Edits to a minibinder against an RHS repeat protein

A lone tryptophan stands out among the strands and loops of this binding site. It belongs to an RHS repeat domain-containing protein from Gammaproteobacteria, of which the sequence here may be a single domain. All structures and binding outcomes were computed, and none was measured.

Target: AFGRIVAVDYQVHRAKGPEPFEWVTEQTVVAYAYDDLGRLVSATNAVGESEVYRYDDQHVILERQLAGGASFFWAWERAGKAARCIRHWASFSQMDTQYAWDDNGRVTVHNAD

Starting binder: SPIRLKIRDSGGDSEYVKIMKEITEIINKIGERDEDKAKELIEELKTLTASEWAEFLEELKKL

This is the structural model for those sequences.
């Protein structure tokens, strides 16, 4: 099983290190940050460009902000104990998908992009 | 000299990072046979944002 990733490092084997075998971190290529509830809130690359994630109190994703500030958004409705997506759209394009759910859980998709 | 990508983790499991785990595994496997190619791929990876990783992974699978 995989754990929660906090970073990925680019490592090189040190040819002249004081130990017979030594991996040295040359650069961190991605860093992840998490909130107090253990949910991923950002992923940052080696040049400082980040994507940021925002959630509601029910732990469903509300926003994925891309490097540069444009975002994807989600809206949800409850169906019992579960959430089901009713709209997924972007702040930067005509992408805007709406989902209508009936009482039997069947979905109709209306795509404006 | 030998190179690799090393994942630092703290336990648990997260779907949001699965793509990066796959990228790491493929690049490390390539590096077992072709260190120069692995270095090229790591240099490319350094400047990709998370939104670009899925496409990068699909290109890696073709190698």
């Amino acid at each position: 099983a995989f754990g929660r990733i906090v970073a990925v490092d680019y490592q090189v084997h040190r040819a002249k290190g004081p130990e017979p075998f030594e991996w040295v971190t040359e650069q961190t290529v991605v860093a992840y940050a998490y909130d107090d509830l253990g949910r991923l809130v950002s992923a940052t690359n080696a040049v400082g460009e980040s994507e940021v994630y925002r959630y509601d109190d029910q732990h469903v994703i509300l926003e994925r902000q891309l490097a540069g500030g444009a975002s994807f958004f989600w809206a949800w409705e409850r169906a019992g104990k579960a959430a089901r997506c009713i709209r997924h759209w972007a702040s930067f394009s005509q992408m805007d998908t709406q989902y209508a759910w009936d009482d039997n859980g069947r979905v109709t998709v209306h795509n404006a992009d | 000299s030998p190179i690799r990508l090393k994942i630092r983790d703290s336990g648990g499991d997260s779907e949001y990072v699965k793509i990066m785990k796959e990228i790491t595994e493929i690049i490390n496997k390539i590096g077992e046979r072709d260190e120069d190619k692995a270095k090229e791929l790591i240099e490319e990876l350094k400047t990709l944002t998370a939104s670009e990783w899925a496409e990068f992974l699909e290109e890696l699978k073709k190698l």

The 63-residue binder began with a strand paired along target residues V6 to H13, a loop beside target G3 and R4, and three helices. Each design was made from, and compared with, the best so far, called the working design.

Design 1. T to G at position 47 left predicted binding about level. This threonine in the second helix had only grazed target N45, V47 and E49, so probably had little to lose. Glycine still brushed N45 and E49, though binder S10 and G11 lost their backbone hydrogen bonds to target R4.

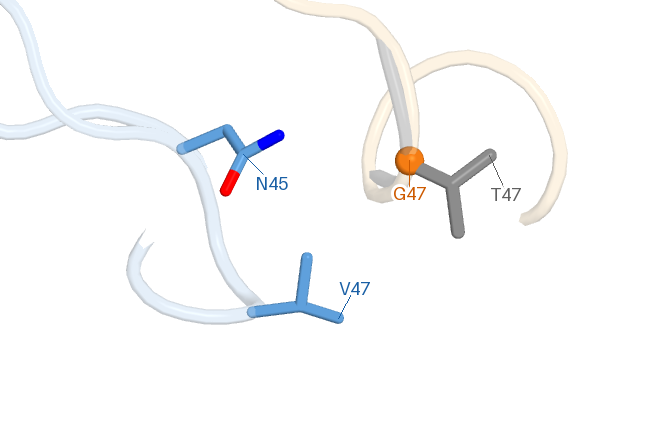
T to G at position 47 near target N45 and V47, with the old side chain gray, the new one orange and target residues blue. Dashes in these pictures mark polar contacts in a single prediction; the text follows the consensus of the predictions, so the two can differ.

Design 2. With K to R at position 6, the variant was predicted to bind about as well as the working design. Both positively charged residues made a backbone hydrogen bond with target D9 and lay against Q11. Binder I3 lost contact with target V12.

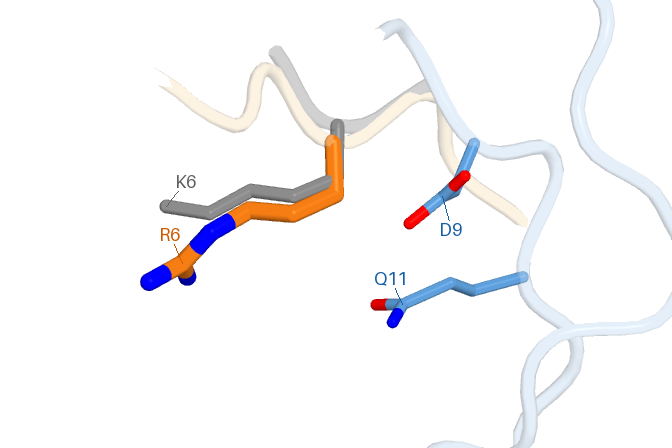
K to R at position 6, with target D9 and Q11.

Design 3. All told, L to A at position 5 weakened predicted binding. Leucine had reached from the binder strand to target V8 and Y10, and the variant could not be placed confidently. Alanine was probably too short to cover that hydrophobic patch.

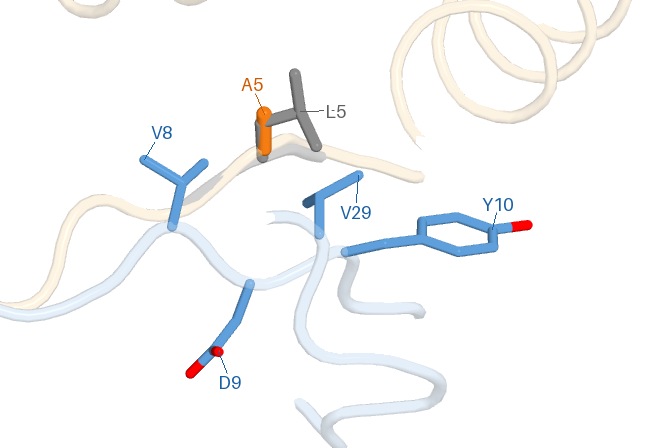
L to A at position 5, with target V8, D9, Y10 and V29.

Design 4. E to Y at position 25 moved computed binding in neither direction. Neither residue, in the first helix, touched the target steadily, which likely explains the tolerance. Binder I3 again left target V12.

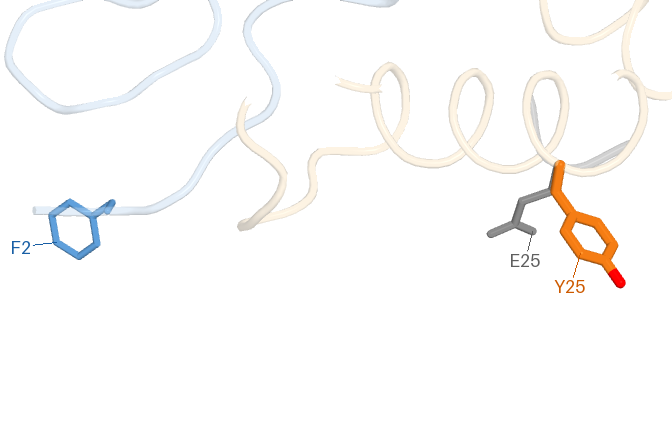
E to Y at position 25, with target F2.

Design 5. I to F at position 42 and K to E at position 46 gave a worse predicted binder, with no reliable binding arrangement. In the second helix, I42 had rested on target Y10, while K46 had hydrogen-bonded to Q27 and the A46 backbone and lain across V29. Added bulk or reversed charge could have been responsible, but neither was tested alone.

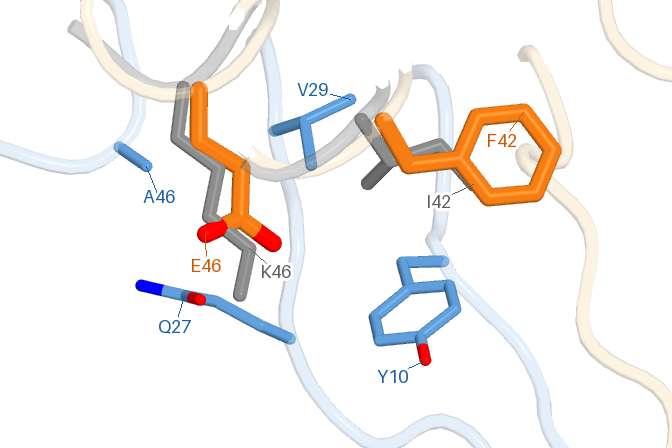
I to F at position 42 and K to E at position 46, laid onto the earlier design's pose, with target Y10, Q27, V29 and A46.

Design 6. Overall, A to E at position 50 made little difference to predicted binding. Like alanine, this third-helix glutamate touched target E51. It gained a hydrogen bond to target Y53 but brought two negative charges together, and the effects may have cancelled.

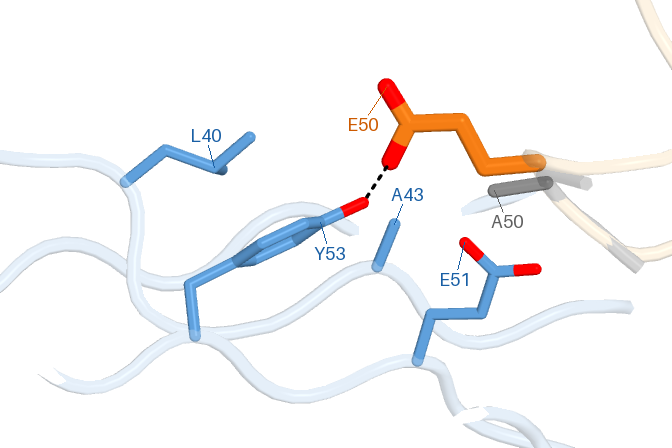
A to E at position 50, with target L40, A43, E51 and Y53.

Design 7. I to P at position 7 sent predicted binding downward. Isoleucine had nestled against target I5, whereas the variant's placement was uncertain. Proline lacks an amide hydrogen and restricts the backbone, so it probably distorted the binder strand.

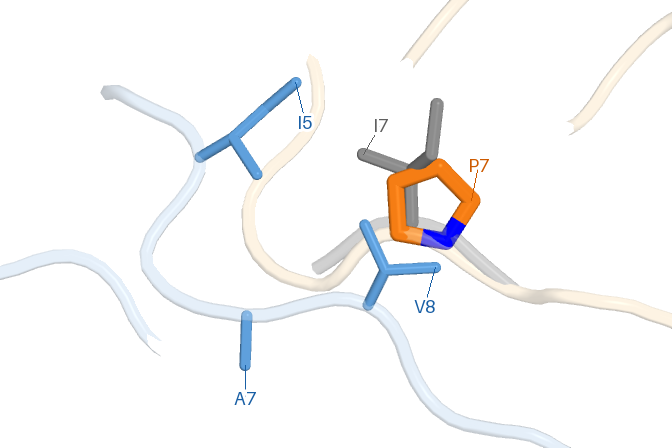
I to P at position 7, with target I5, A7 and V8.

Design 8. The variant with L to Q at position 5 was expected to bind less well than the working design. No dependable model of the complex emerged. Glutamine is near leucine in size, but its polar amide presumably suited target V8 and Y10 poorly.

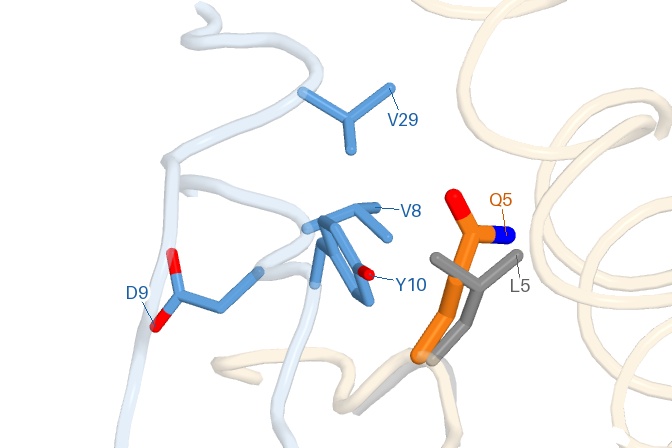
L to Q at position 5, with target V8, D9, Y10 and V29.

Design 9. On balance, M to L at position 20 left modelled binding much the same. From the first helix, leucine kept methionine's contacts with target V8 and V30 and added Y32. Either hydrophobic side chain apparently sufficed.

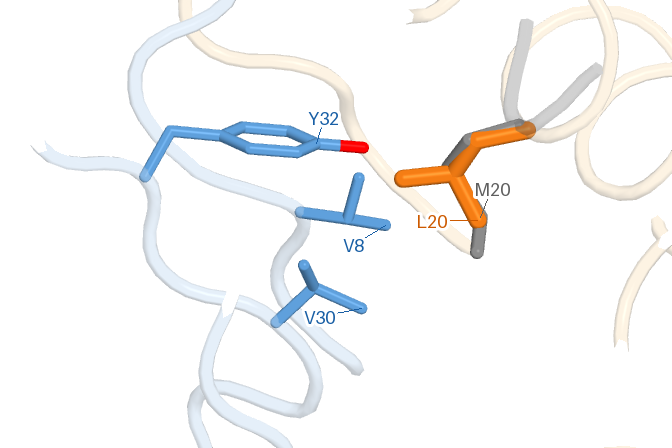
M to L at position 20, with target V8, V30 and Y32.

Design 10. R to M at position 4, with S to T at position 51, lowered predicted binding and left the arrangement unresolved. Binder R4 had hydrogen-bonded to target Q11 and lain against the tryptophan, W23, and S51 had hydrogen-bonded to target E51. Methionine lacks arginine's polar tip and threonine adds a methyl group, but their effects could not be separated.

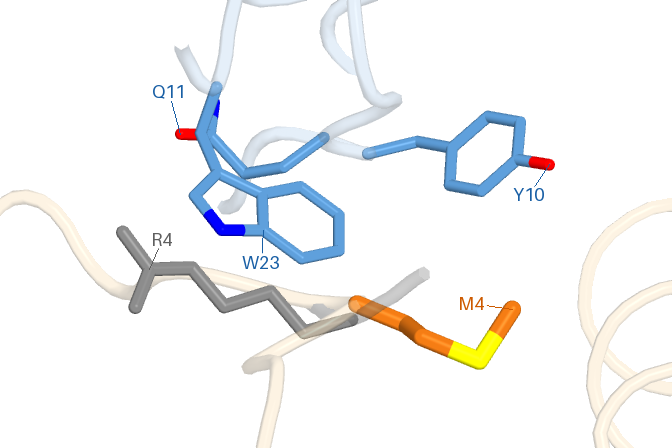
R to M at position 4, with target Y10, Q11 and W23.

Design 11. D to E at position 9 made a poorer predicted binder, which could not be positioned with confidence. The loop aspartate had sat against target G3 and R4. Since charge was preserved, the extra length may have crowded the loop.

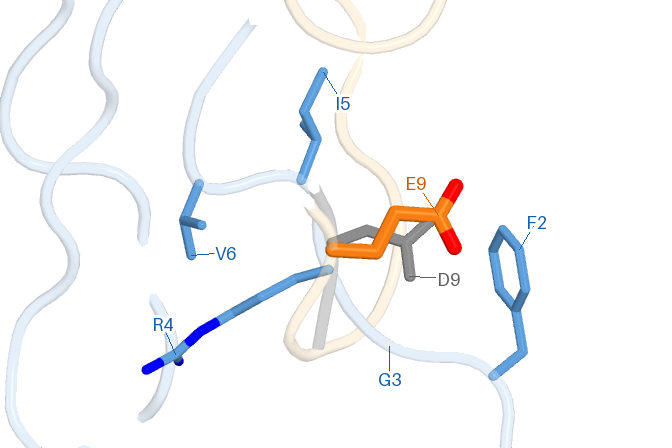
D to E at position 9, with target F2, G3, R4, I5 and V6.

Design 12. All told, the variant with L to M at position 5 was predicted to bind no differently. Methionine kept target V8 but lost Y10, while binder L45 reached target V29. Unlike alanine or glutamine, it offered both length and hydrophobicity, which probably let it replace leucine.

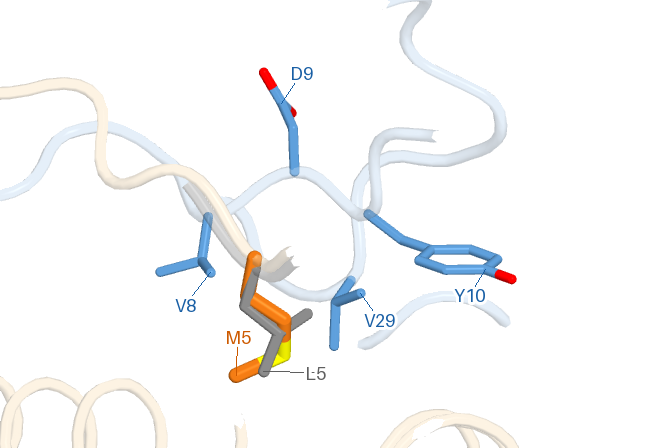
L to M at position 5, with target V8, D9, Y10 and V29.

Design 13. G to A at position 11 and Y to S at position 16 together held predicted binding steady. The backbone hydrogen bond at position 11 shifted from target R4 to G3, and serine, in the first helix, gave up tyrosine's contact with target L40. That contact seemed dispensable, at least in this pairing.

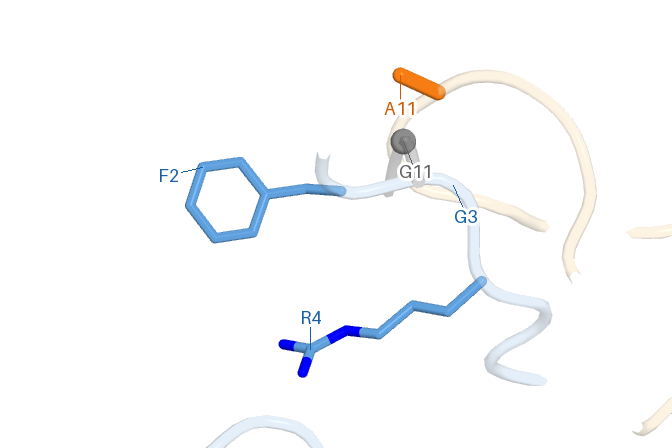
G to A at position 11, with target F2, G3 and R4.

Design 14. L to I at position 5 plus D to A at position 9 gave a weaker predicted binder, without a trustworthy placement. Isoleucine branches closer to the backbone and may have fitted target V8 and Y10 poorly, while alanine altered the loop beside target G3 and R4. Either edit could have been the cause.

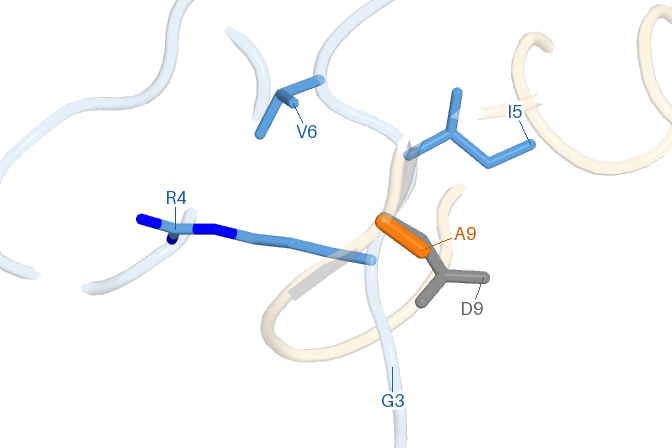
D to A at position 9, with target G3, R4, I5 and V6.

Design 15. All told, P to N at position 2 strengthened predicted binding. Asparagine kept the backbone hydrogen bond with target H13 but lost proline's packing against it, and binder I3 left target V12. The contacts did not explain the gain, though removing proline may have relaxed the approach to the strand. This became the working design.

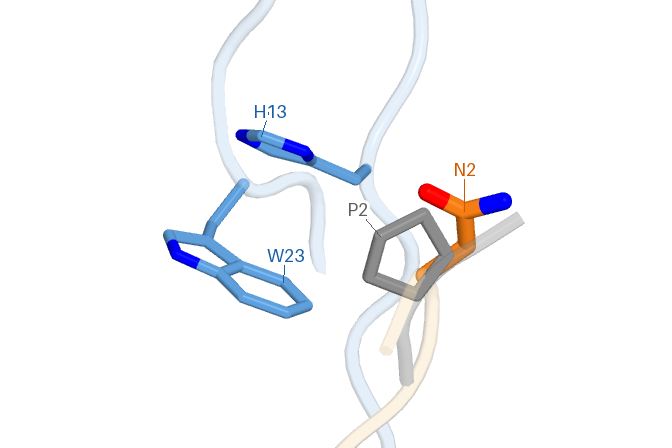
P to N at position 2, with target H13 and W23.

Design 16. N to Y at position 2 and G to Y at position 11 moved predicted binding upward. Y2 kept the backbone bond to target H13 and restored packing against it. Y11 kept glycine's backbone bond to target I5, lost the one to R4, and settled against G3. The broad rings plausibly covered more surface, though neither could be credited alone. Both were carried forward.

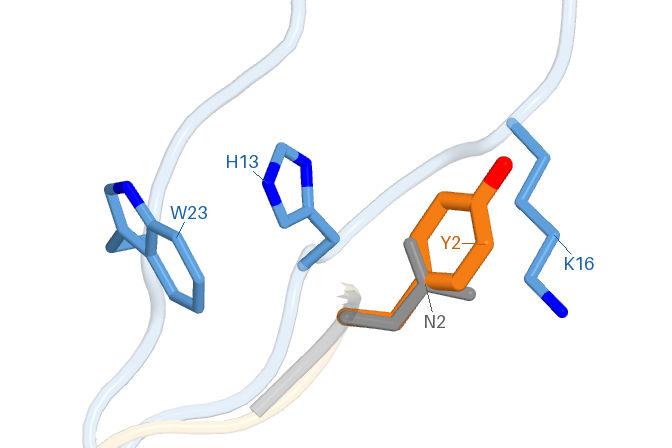
N to Y at position 2, with target H13, K16 and W23.

Design 17. With D to G at position 9, the variant was a better predicted binder than the working design, and replaced it. Aspartate had by now been touching target G3 and V6, with a backbone bond to I5. Glycine only skimmed G3, R4 and I5, but binder Y11 gained contact with target R4, and S14 with target L40. Glycine's flexibility, which glutamate and alanine lack, may have let the loop settle.

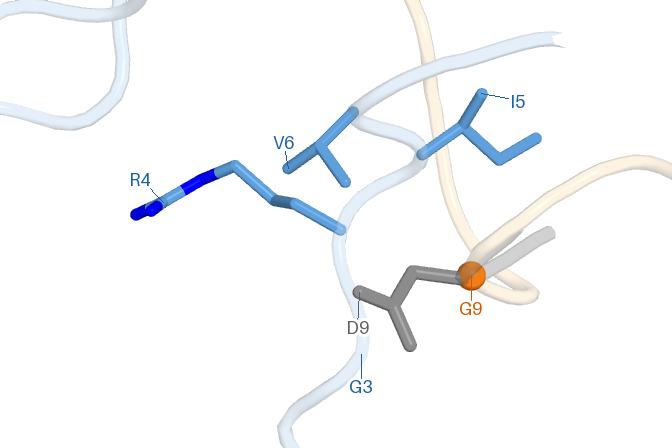
D to G at position 9, with target G3, R4, I5 and V6.

Design 18. K to R at position 6, on this background, weakened predicted binding. Arginine again kept lysine's contacts with target D9 and Q11. However, binder S10 lost its hydrogen bonds to target G3, and Y11 its packing on target R4. An edit tolerated in design 2 may thus have disturbed the remodelled loop from a distance.

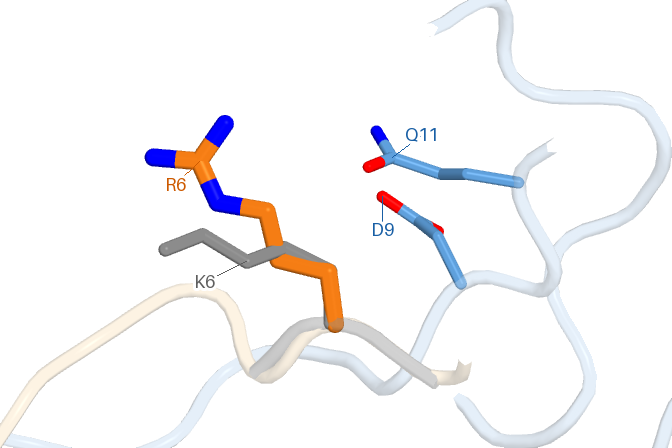
K to R at position 6, with target D9 and Q11.

Design 17 was the best overall, carrying P to Y at position 2, D to G at position 9 and G to Y at position 11. Its interface was confidently modelled, and its predicted binding was far better than the starting binder's.

Final binder: SYIRLKIRGSYGDSEYVKIMKEITEIINKIGERDEDKAKELIEELKTLTASEWAEFLEELKKL

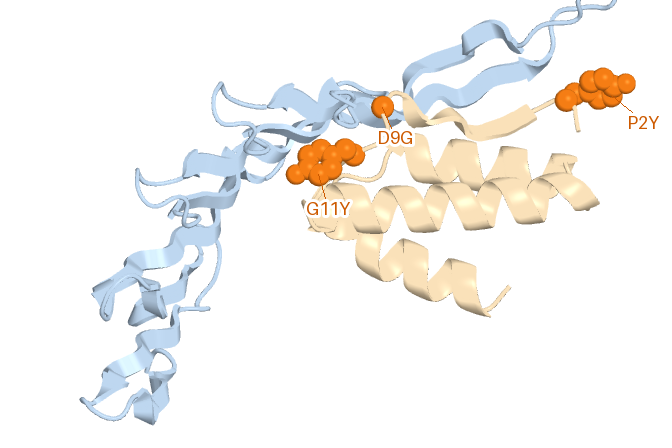
The final complex, with the target pale blue, the binder pale orange and side chains that differ from the start as orange spheres.

The predictions favor a binder strand paired along target V6 to H13. It needs leucine or methionine at position 5 against target V8, and the best design kept I7 against target I5 and K6 against target Q11. Binder R4 on target Q11 and W23, and R8 in a salt bridge with target D9, supplied polar contacts, although neither was tested alone. At the strand's ends, the predictions favor tyrosines at positions 2 and 11 together, with flexible glycine at 9.

The helices contributed hydrophobic V17, M20 and W53 over target V30 and Y32, with leucine also acceptable at 20. Binder I42 met target Y10, K46 hydrogen-bonded to target Q27, and T49 and S51 to target E51. The predictions argue against alanine or glutamine at 5, proline at 7, glutamate at 9, arginine at 6 alongside the remodelled loop, and the paired edits of designs 5, 10 and 14.